Side-chain replacements in a minibinder for a Nitrospira thioredoxin-like protein

The target was a thioredoxin-like fold domain-containing protein from Nitrospira.

Target sequence: MQREARSALAKYDLLVLPDDHVVGPAAAPMTLIAYCDFECPYCREAQPLLHRLRERHSTRLRFVYRHFPLVRKHPHAQLAAEASVAAGLQDRFWPMHDVLFQNQDHLELDDLYLYAAMAGLDVPHFKGDLHAGVGVLKVRRDVLSGHRCGVQGTPTFFVNNVLVSNSDELEQAVSRQAKKG

Starting minibinder sequence: SSDYIERQLNAAAGMSPEELAEQLIVLKLFLQQDDDDDDDSEQAKAIRILYRIFLPMYKYRAAQQ

This is the structural model for those sequences.
């Protein structure tokens, strides 16, 4: 399969970068990268599992969120992704991430301002950052890296560079990597 | 909508030719999502407008190198 050969060449896209959204130990033996869309119902459904895995492996698992908005299917996905990046500039990415998934049916601009307040942001500064498009470049980079790694939909996961294309298999994949370490 | 285009243009003001090339690739990827999507949708129209703006911008900036 040509995709497996191209995925091997794309391993550099799975390196964790300084501007990635990361939680967990920097030197963790396991890195879980999730390519997600804030308006995707399957990504929302995966959140309880992802939170459980992070808790269960809290000293051994580093979790990375990467943007892959399905802009043709989800009219608010790009804006929500940009909003989460703007929240990250105030060190509030993860609170905003959680509020966005908890309120997936309400992602209009005024909703995002409310969520910014709930997440503890300086809202006037957040408004300016969002209108300036400060999140556009990070979202673009993640989409490109996902495409080069064979991501075609959301959620898509990588556990130590091993592709896991749906959440049903994720717990088994994490368990396999945990046994190696 | 016009807000999406405006944010993309605001972000593009400082892009290098390499960054503009990457943006063009992303716009094409977005247009290629799902064969069943309506090509006349407002999102698809906005993406095509951006492509028409960014392509000559890329060519101009690349020629300045």

All structures and changes in binding were predicted by computation, and none was checked by experiment.

Trial 1 made the replacement Gln23→Glu in the starting binder, the initial baseline. Gln23, in helix 2, lay against target Arg140. The prediction was that the target would be held about as tightly, so the baseline stood. Glu23 kept the contact and added a salt bridge to Arg140, while binder Gln8 gained a hydrogen bond to target Glu82. The new charge pair may only have repaid the cost of drawing a carboxylate out of water.

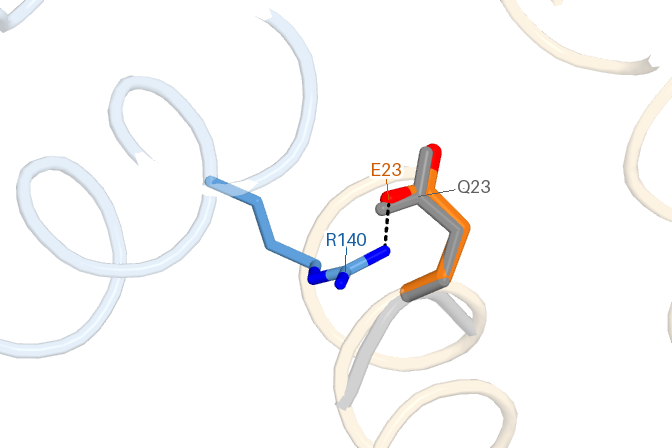
Gln23→Glu beside target Arg140, with the old side chain in gray, the new one in orange and the target in blue. The close-ups each come from a single predicted structure, whose polar contacts are dashed; the description keeps to bonds found in a majority of the models.

Trial 2 combined Glu22→Ala and Leu29→Lys in helix 2. Glu22 formed a salt bridge with target Arg140 and also touched Leu144, while Leu29 rested on target His147. The pair rendered the binder far less potent in the prediction and was discarded. No reliable bound arrangement emerged. Losing the salt bridge or putting a charge at a hydrophobic contact could each have been responsible.

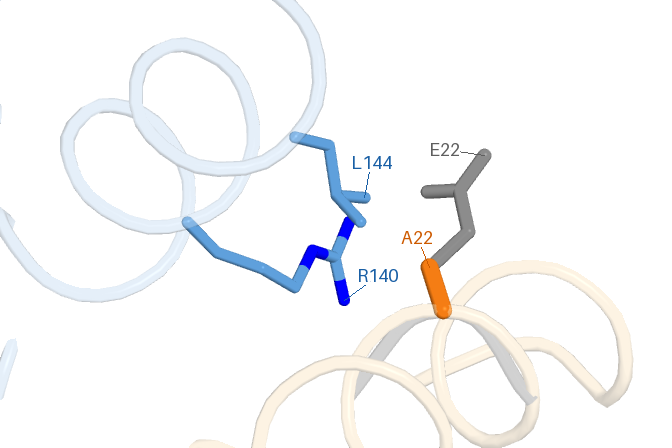
Glu22→Ala superimposed on the baseline complex, with target Arg140 and Leu144.

Trial 3 introduced Asp34→Thr, Asp37→Asn and Asp38→Gln in the loop after helix 2. Asp34 grazed target Lys73, Asp37 had no lasting partner, and the backbone of Asp38 was hydrogen-bonded to target Arg72. Predicted affinity fell steeply, and the aspartates stayed. The variant could not be placed on the target with confidence. Removing negative charge near a basic target loop may have weakened an attraction that acts without close contact.

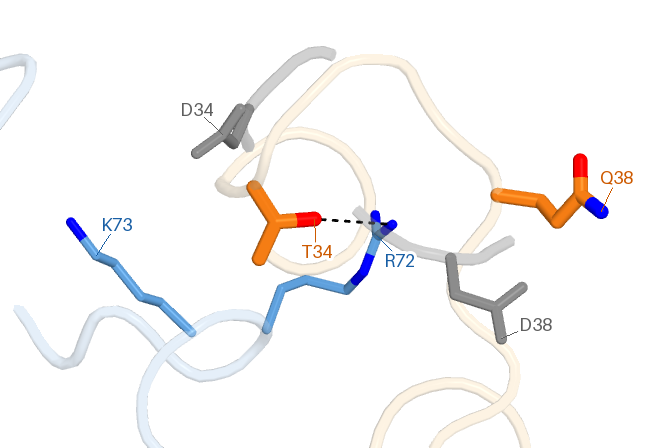
Asp34→Thr and Asp38→Gln with target Arg72 and Lys73.

Trial 4 paired Leu29→Trp with Ala44→Tyr. Leu29 met target His147, and Ala44, in helix 3, only brushed target Arg72. With both adopted, the target was expected to be held more weakly, so neither was kept. Trp29 reached target Phe68 as well as His147, Tyr44 lay against Arg72, and new hydrogen bonds appeared elsewhere. However, target Arg140 lost its salt bridge to binder Glu22 and its bond to the backbone of binder Glu19. The larger rings may have shifted helix 2 out of its preferred position.

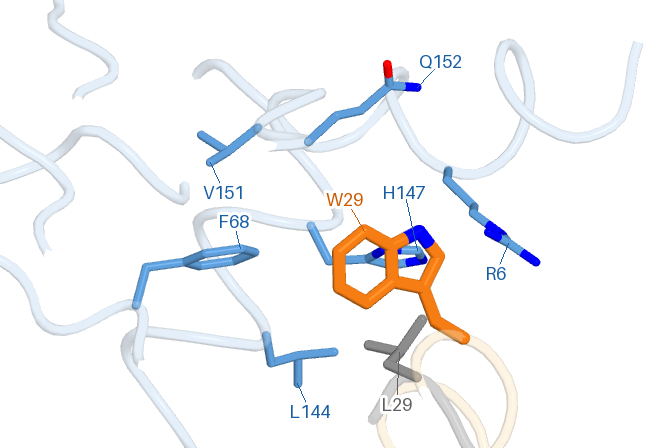
Leu29→Trp among target residues including Phe68, Leu144 and His147.

Trial 5 tested Gln43→Met in helix 3. Gln43 was hydrogen-bonded to the backbone of target Val71 and touched target Pro75. The replacement made the binder more potent in the prediction, and this variant became the baseline. Met43 gave up both interactions and settled against Val71 itself. A flexible nonpolar chain probably gained more by covering the valine than the amide had from a hydrogen bond for which water competes.

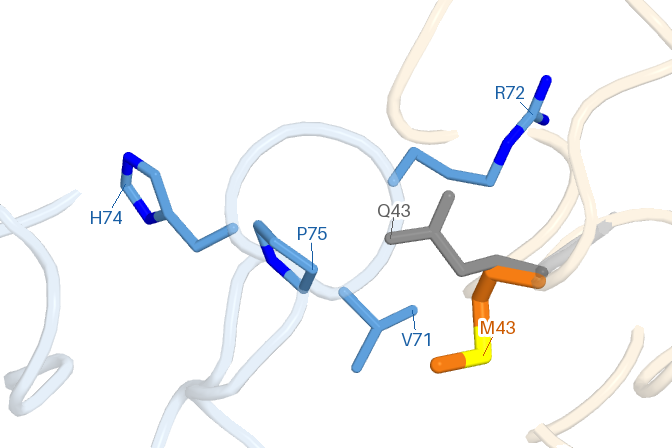
Gln43→Met with target Val71, Arg72, His74 and Pro75.

Trial 6 made the replacement Leu31→Met in helix 2, where the backbone of Leu31 was hydrogen-bonded to target Arg72. Predicted affinity went down, and leucine was retained. Met31 made the same backbone bond, so the contacts did not explain the loss.

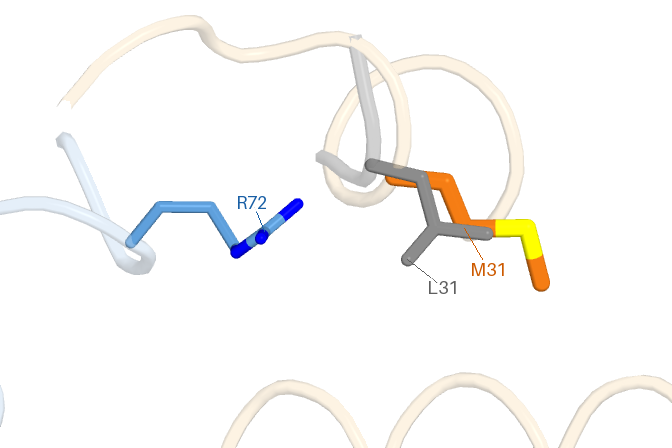
Leu31→Met beside target Arg72.

Trial 7 combined Arg7→His and Asn10→His in helix 1 with Met15→Asn in the following loop. Arg7 touched target Leu79 and formed a salt bridge with Glu82. Asn10 bonded to the backbone of target His131 and touched Ala132, and Met15 covered target Leu137. The modelled variant held the target more weakly and was set aside. His7 still met Leu79 but had a hydrogen bond in place of the salt bridge, His10 touched His131 without bonding to it, and Asn15 left Leu137. Any of these losses could have outweighed the contacts gained elsewhere.

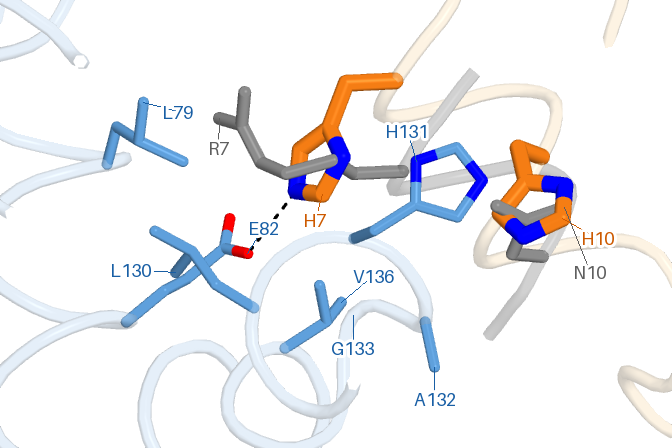
Arg7→His and Asn10→His among target residues including Leu79, Glu82, His131 and Ala132.

Trial 8 brought together Ala11→Trp, Glu19→Asp and Gln33→Trp. Ala11, in helix 1, sat against target Val136, and Glu19, in helix 2, touched target Arg140 and accepted a backbone hydrogen bond from it. Gln33, in the loop, bonded to the target backbone at Pro69 and Val71 and touched Leu70. The replacements left the binder far less potent by computation and were dropped. No dependable complex was obtained. Crowding at position 11 and lost hydrogen bonds at position 33 were plausible causes, though neither was tested alone.

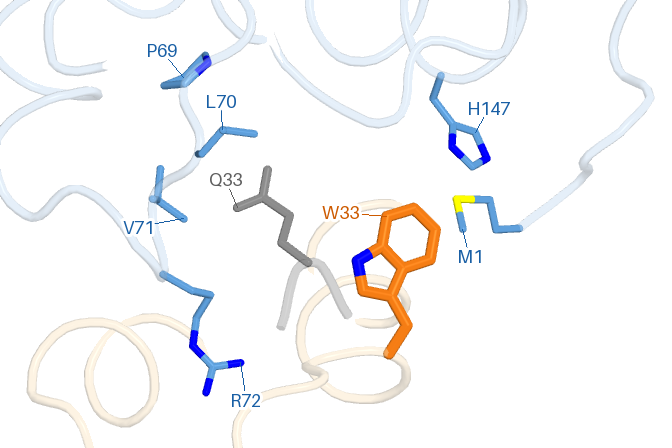
Gln33→Trp overlaid on the baseline complex, near target Pro69, Leu70, Val71 and Arg72.

Trial 9 paired Tyr4→His with Glu22→Asn. Tyr4, in helix 1, leaned on target Gln78, while Glu22 engaged target Arg140 and Leu144. Predicted affinity dropped sharply, and the baseline was unchanged. The binding geometry was too uncertain to assign contacts. As in trial 2, a large loss accompanied removal of the charge at position 22. This suggested that its salt bridge mattered, although a second replacement was present each time.

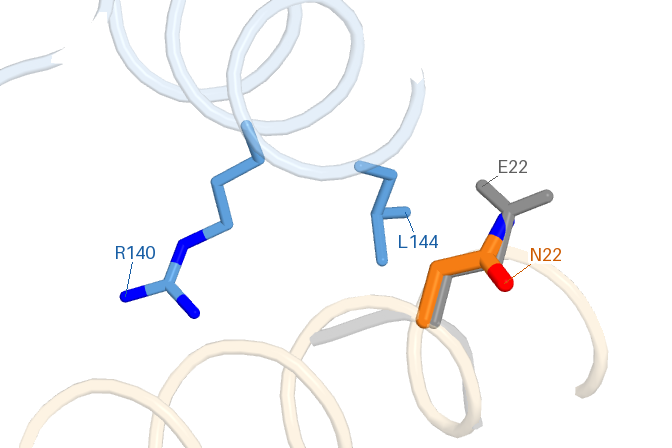
Glu22→Asn with target Arg140 and Leu144.

Trial 10 introduced Gly14→Arg, Leu29→Ile and Ser41→Glu, one in each helix. Gly14 had no persistent contact, Leu29 met target His147, and Ser41 skimmed target Arg72. With these adopted, the target was predicted to be held more tightly, and all three joined Met43 in the baseline. Arg14 bonded to the backbone of target Ala132, Ile29 touched target Val143 as well as His147, and Glu41 had no regular partner. Elsewhere, binder Gln8 bonded to target Glu82, binder Glu19 formed a salt bridge with target Arg140, and binder Phe30 reached target Pro69. A compact, branched side chain may have suited position 29 better than lysine or tryptophan had, but no single replacement could be credited.

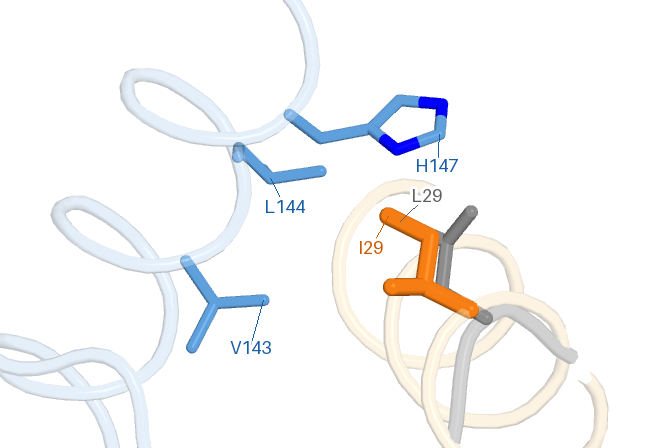
Leu29→Ile with target Val143, Leu144 and His147.

Trial 11 combined Gln23→Leu with Tyr60→Ala. Gln23 lay against target Arg140, whereas Tyr60, in helix 3, had no stable contact with the target. The pair rendered the modelled binder more potent, and both were carried forward. Leu23 stayed on Arg140 and Ala60 remained outside the interface, while binder Glu19 exchanged its interactions with Arg140 for contact with target Leu137. Since glutamate at position 23 had brought no gain, this site may have favored nonpolar packing along the arginine's hydrocarbon stem. An indirect effect of Ala60 could not be excluded.

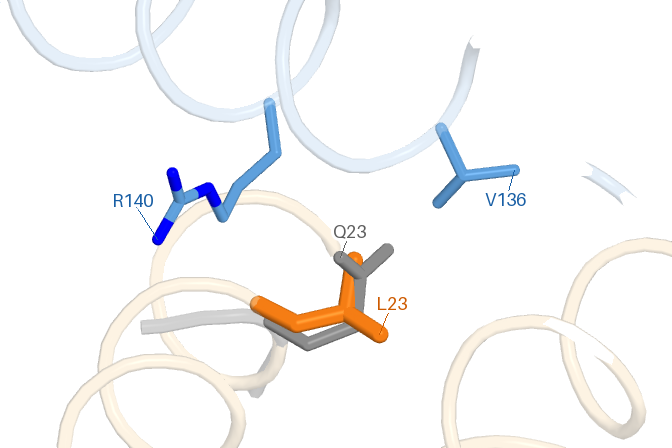
Gln23→Leu with target Val136 and Arg140.

Trial 12 tested Gln8→His in helix 1. Gln8 was hydrogen-bonded to target Glu82 and touched Val136. Predicted affinity stayed about the same, and glutamine was kept. His8 retained Val136 and traded the hydrogen bond for contact with target Gln78, while binder Glu19 again touched target Arg140. Gains and losses apparently balanced.

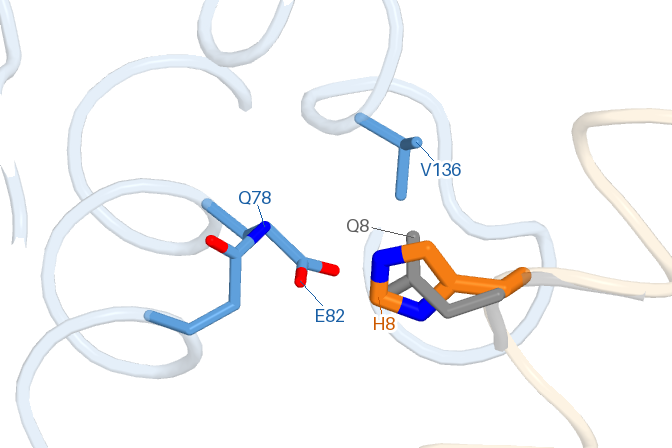
Gln8→His with target Gln78, Glu82 and Val136.

Trial 13 made the replacement Ile47→Val in helix 3, where Ile47 lightly touched target Val71 and Arg72. The variant was expected to hold the target more weakly and was not adopted. Val47 still grazed Val71 but no longer reached Arg72. The extra carbon of isoleucine may have filled space at the edge of the interface, although such faint contacts were thin evidence.

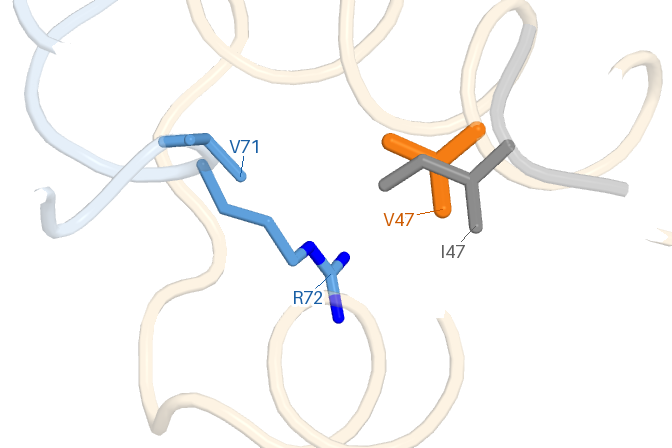
Ile47→Val with target Val71 and Arg72.

Trial 14 combined Arg7→Gln, Val26→Ile and Leu31→Lys. Arg7 paired with target Glu82 and touched Leu79, Val26 in helix 2 nestled among target Arg140, Val143 and Leu144, and the Leu31 backbone bonded to target Arg72. Together the replacements made the binder far less potent in the prediction, and all were rejected. No trustworthy bound structure resulted. A lost salt bridge, crowding at position 26 and a positive charge near Arg72 were all possible causes.

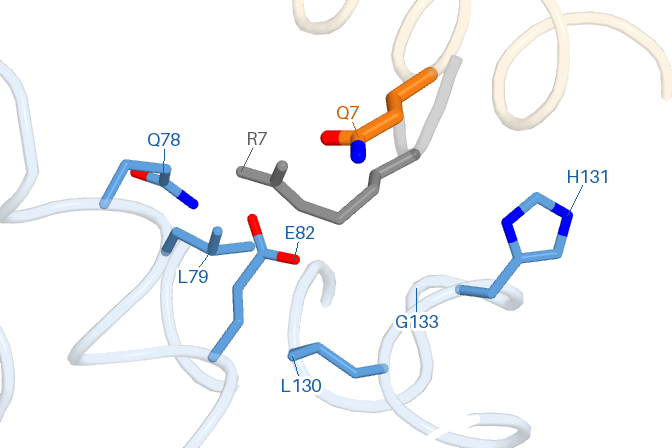
Arg7→Gln among target residues including Gln78, Leu79 and Glu82.

Trial 15 tested Leu9→Val at a helix 1 position with no sustained target contact. Predicted affinity was essentially unchanged, as was the baseline. Val9 also lacked a partner, which probably explained the tolerance.

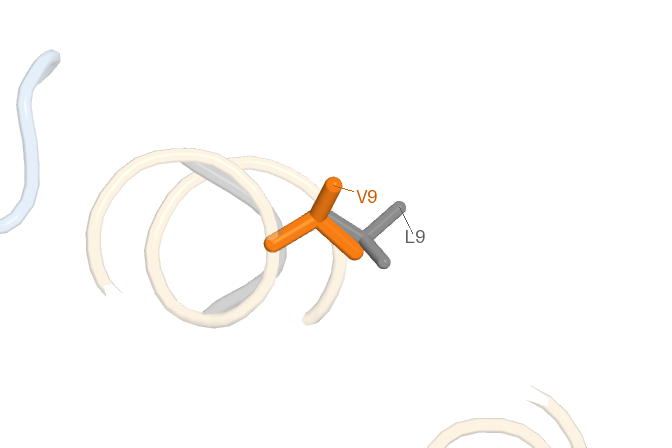
Leu9→Val, with no target residue near enough to be drawn.

Trial 16 tested Pro17→Ala in helix 2, where the proline made no consistent contact with the target. The target was predicted to be held about equally tightly, and proline was retained. Ala17 likewise stayed out of the interface, suggesting that the rigid ring was not needed for binding.

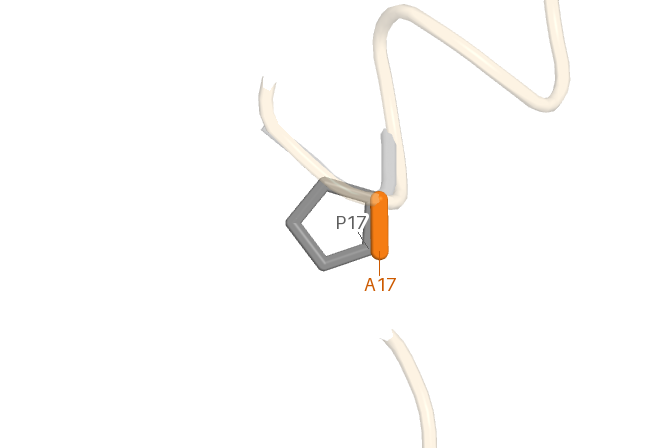
Pro17→Ala, with no target residue within drawing range.

The best design was therefore the baseline established in trial 11, carrying Gly14→Arg, Gln23→Leu, Leu29→Ile, Ser41→Glu, Gln43→Met and Tyr60→Ala. It was predicted to bind far better than the starting design, and its interface was modelled with confidence.

Final minibinder sequence: SSDYIERQLNAAARMSPEELAELLIVLKIFLQQDDDDDDDEEMAKAIRILYRIFLPMYKARAAQQ

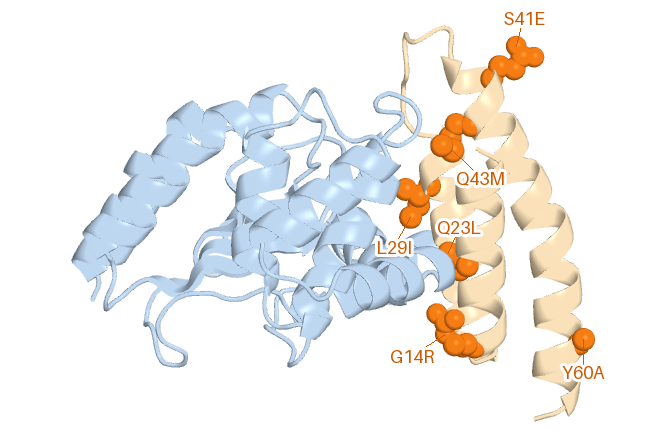
The final complex, with the target in pale blue, the binder in pale orange and the side chains that differ from the start as orange spheres.

Overall, the predictions favored a binder with a nonpolar face on helix 2, flanked by polar anchors. Binder Leu23, Ile25, Val26, Ile29 and Phe30 covered target Arg140, Val143, Leu144 and His147 and extended to Pro69 and Val71. Helix 1 and the following loop placed the small Ala11 on target Val136, Met15 on target Leu137 and the aromatic Tyr4 on target Gln78. The favored anchors were an acid at binder position 22 for target Arg140, arginine at position 7 for target Glu82, and hydrogen-bond donors at positions 10, 14 and 33 for the target backbone. Most of these preferences were inferred from contacts and grouped replacements.

Single replacements gave the clearest guidance, favoring methionine over glutamine at binder position 43, leucine over methionine at 31 and isoleucine over valine at 47, while positions 8, 9 and 17 tolerated the changes tried. The predictions disfavored combinations that removed the salt bridges at 7 or 22, stripped acids from the loop near target Arg72 and Lys73, put lysine at 29 or 31, or introduced large aromatic rings at 11, 29, 33 or 44.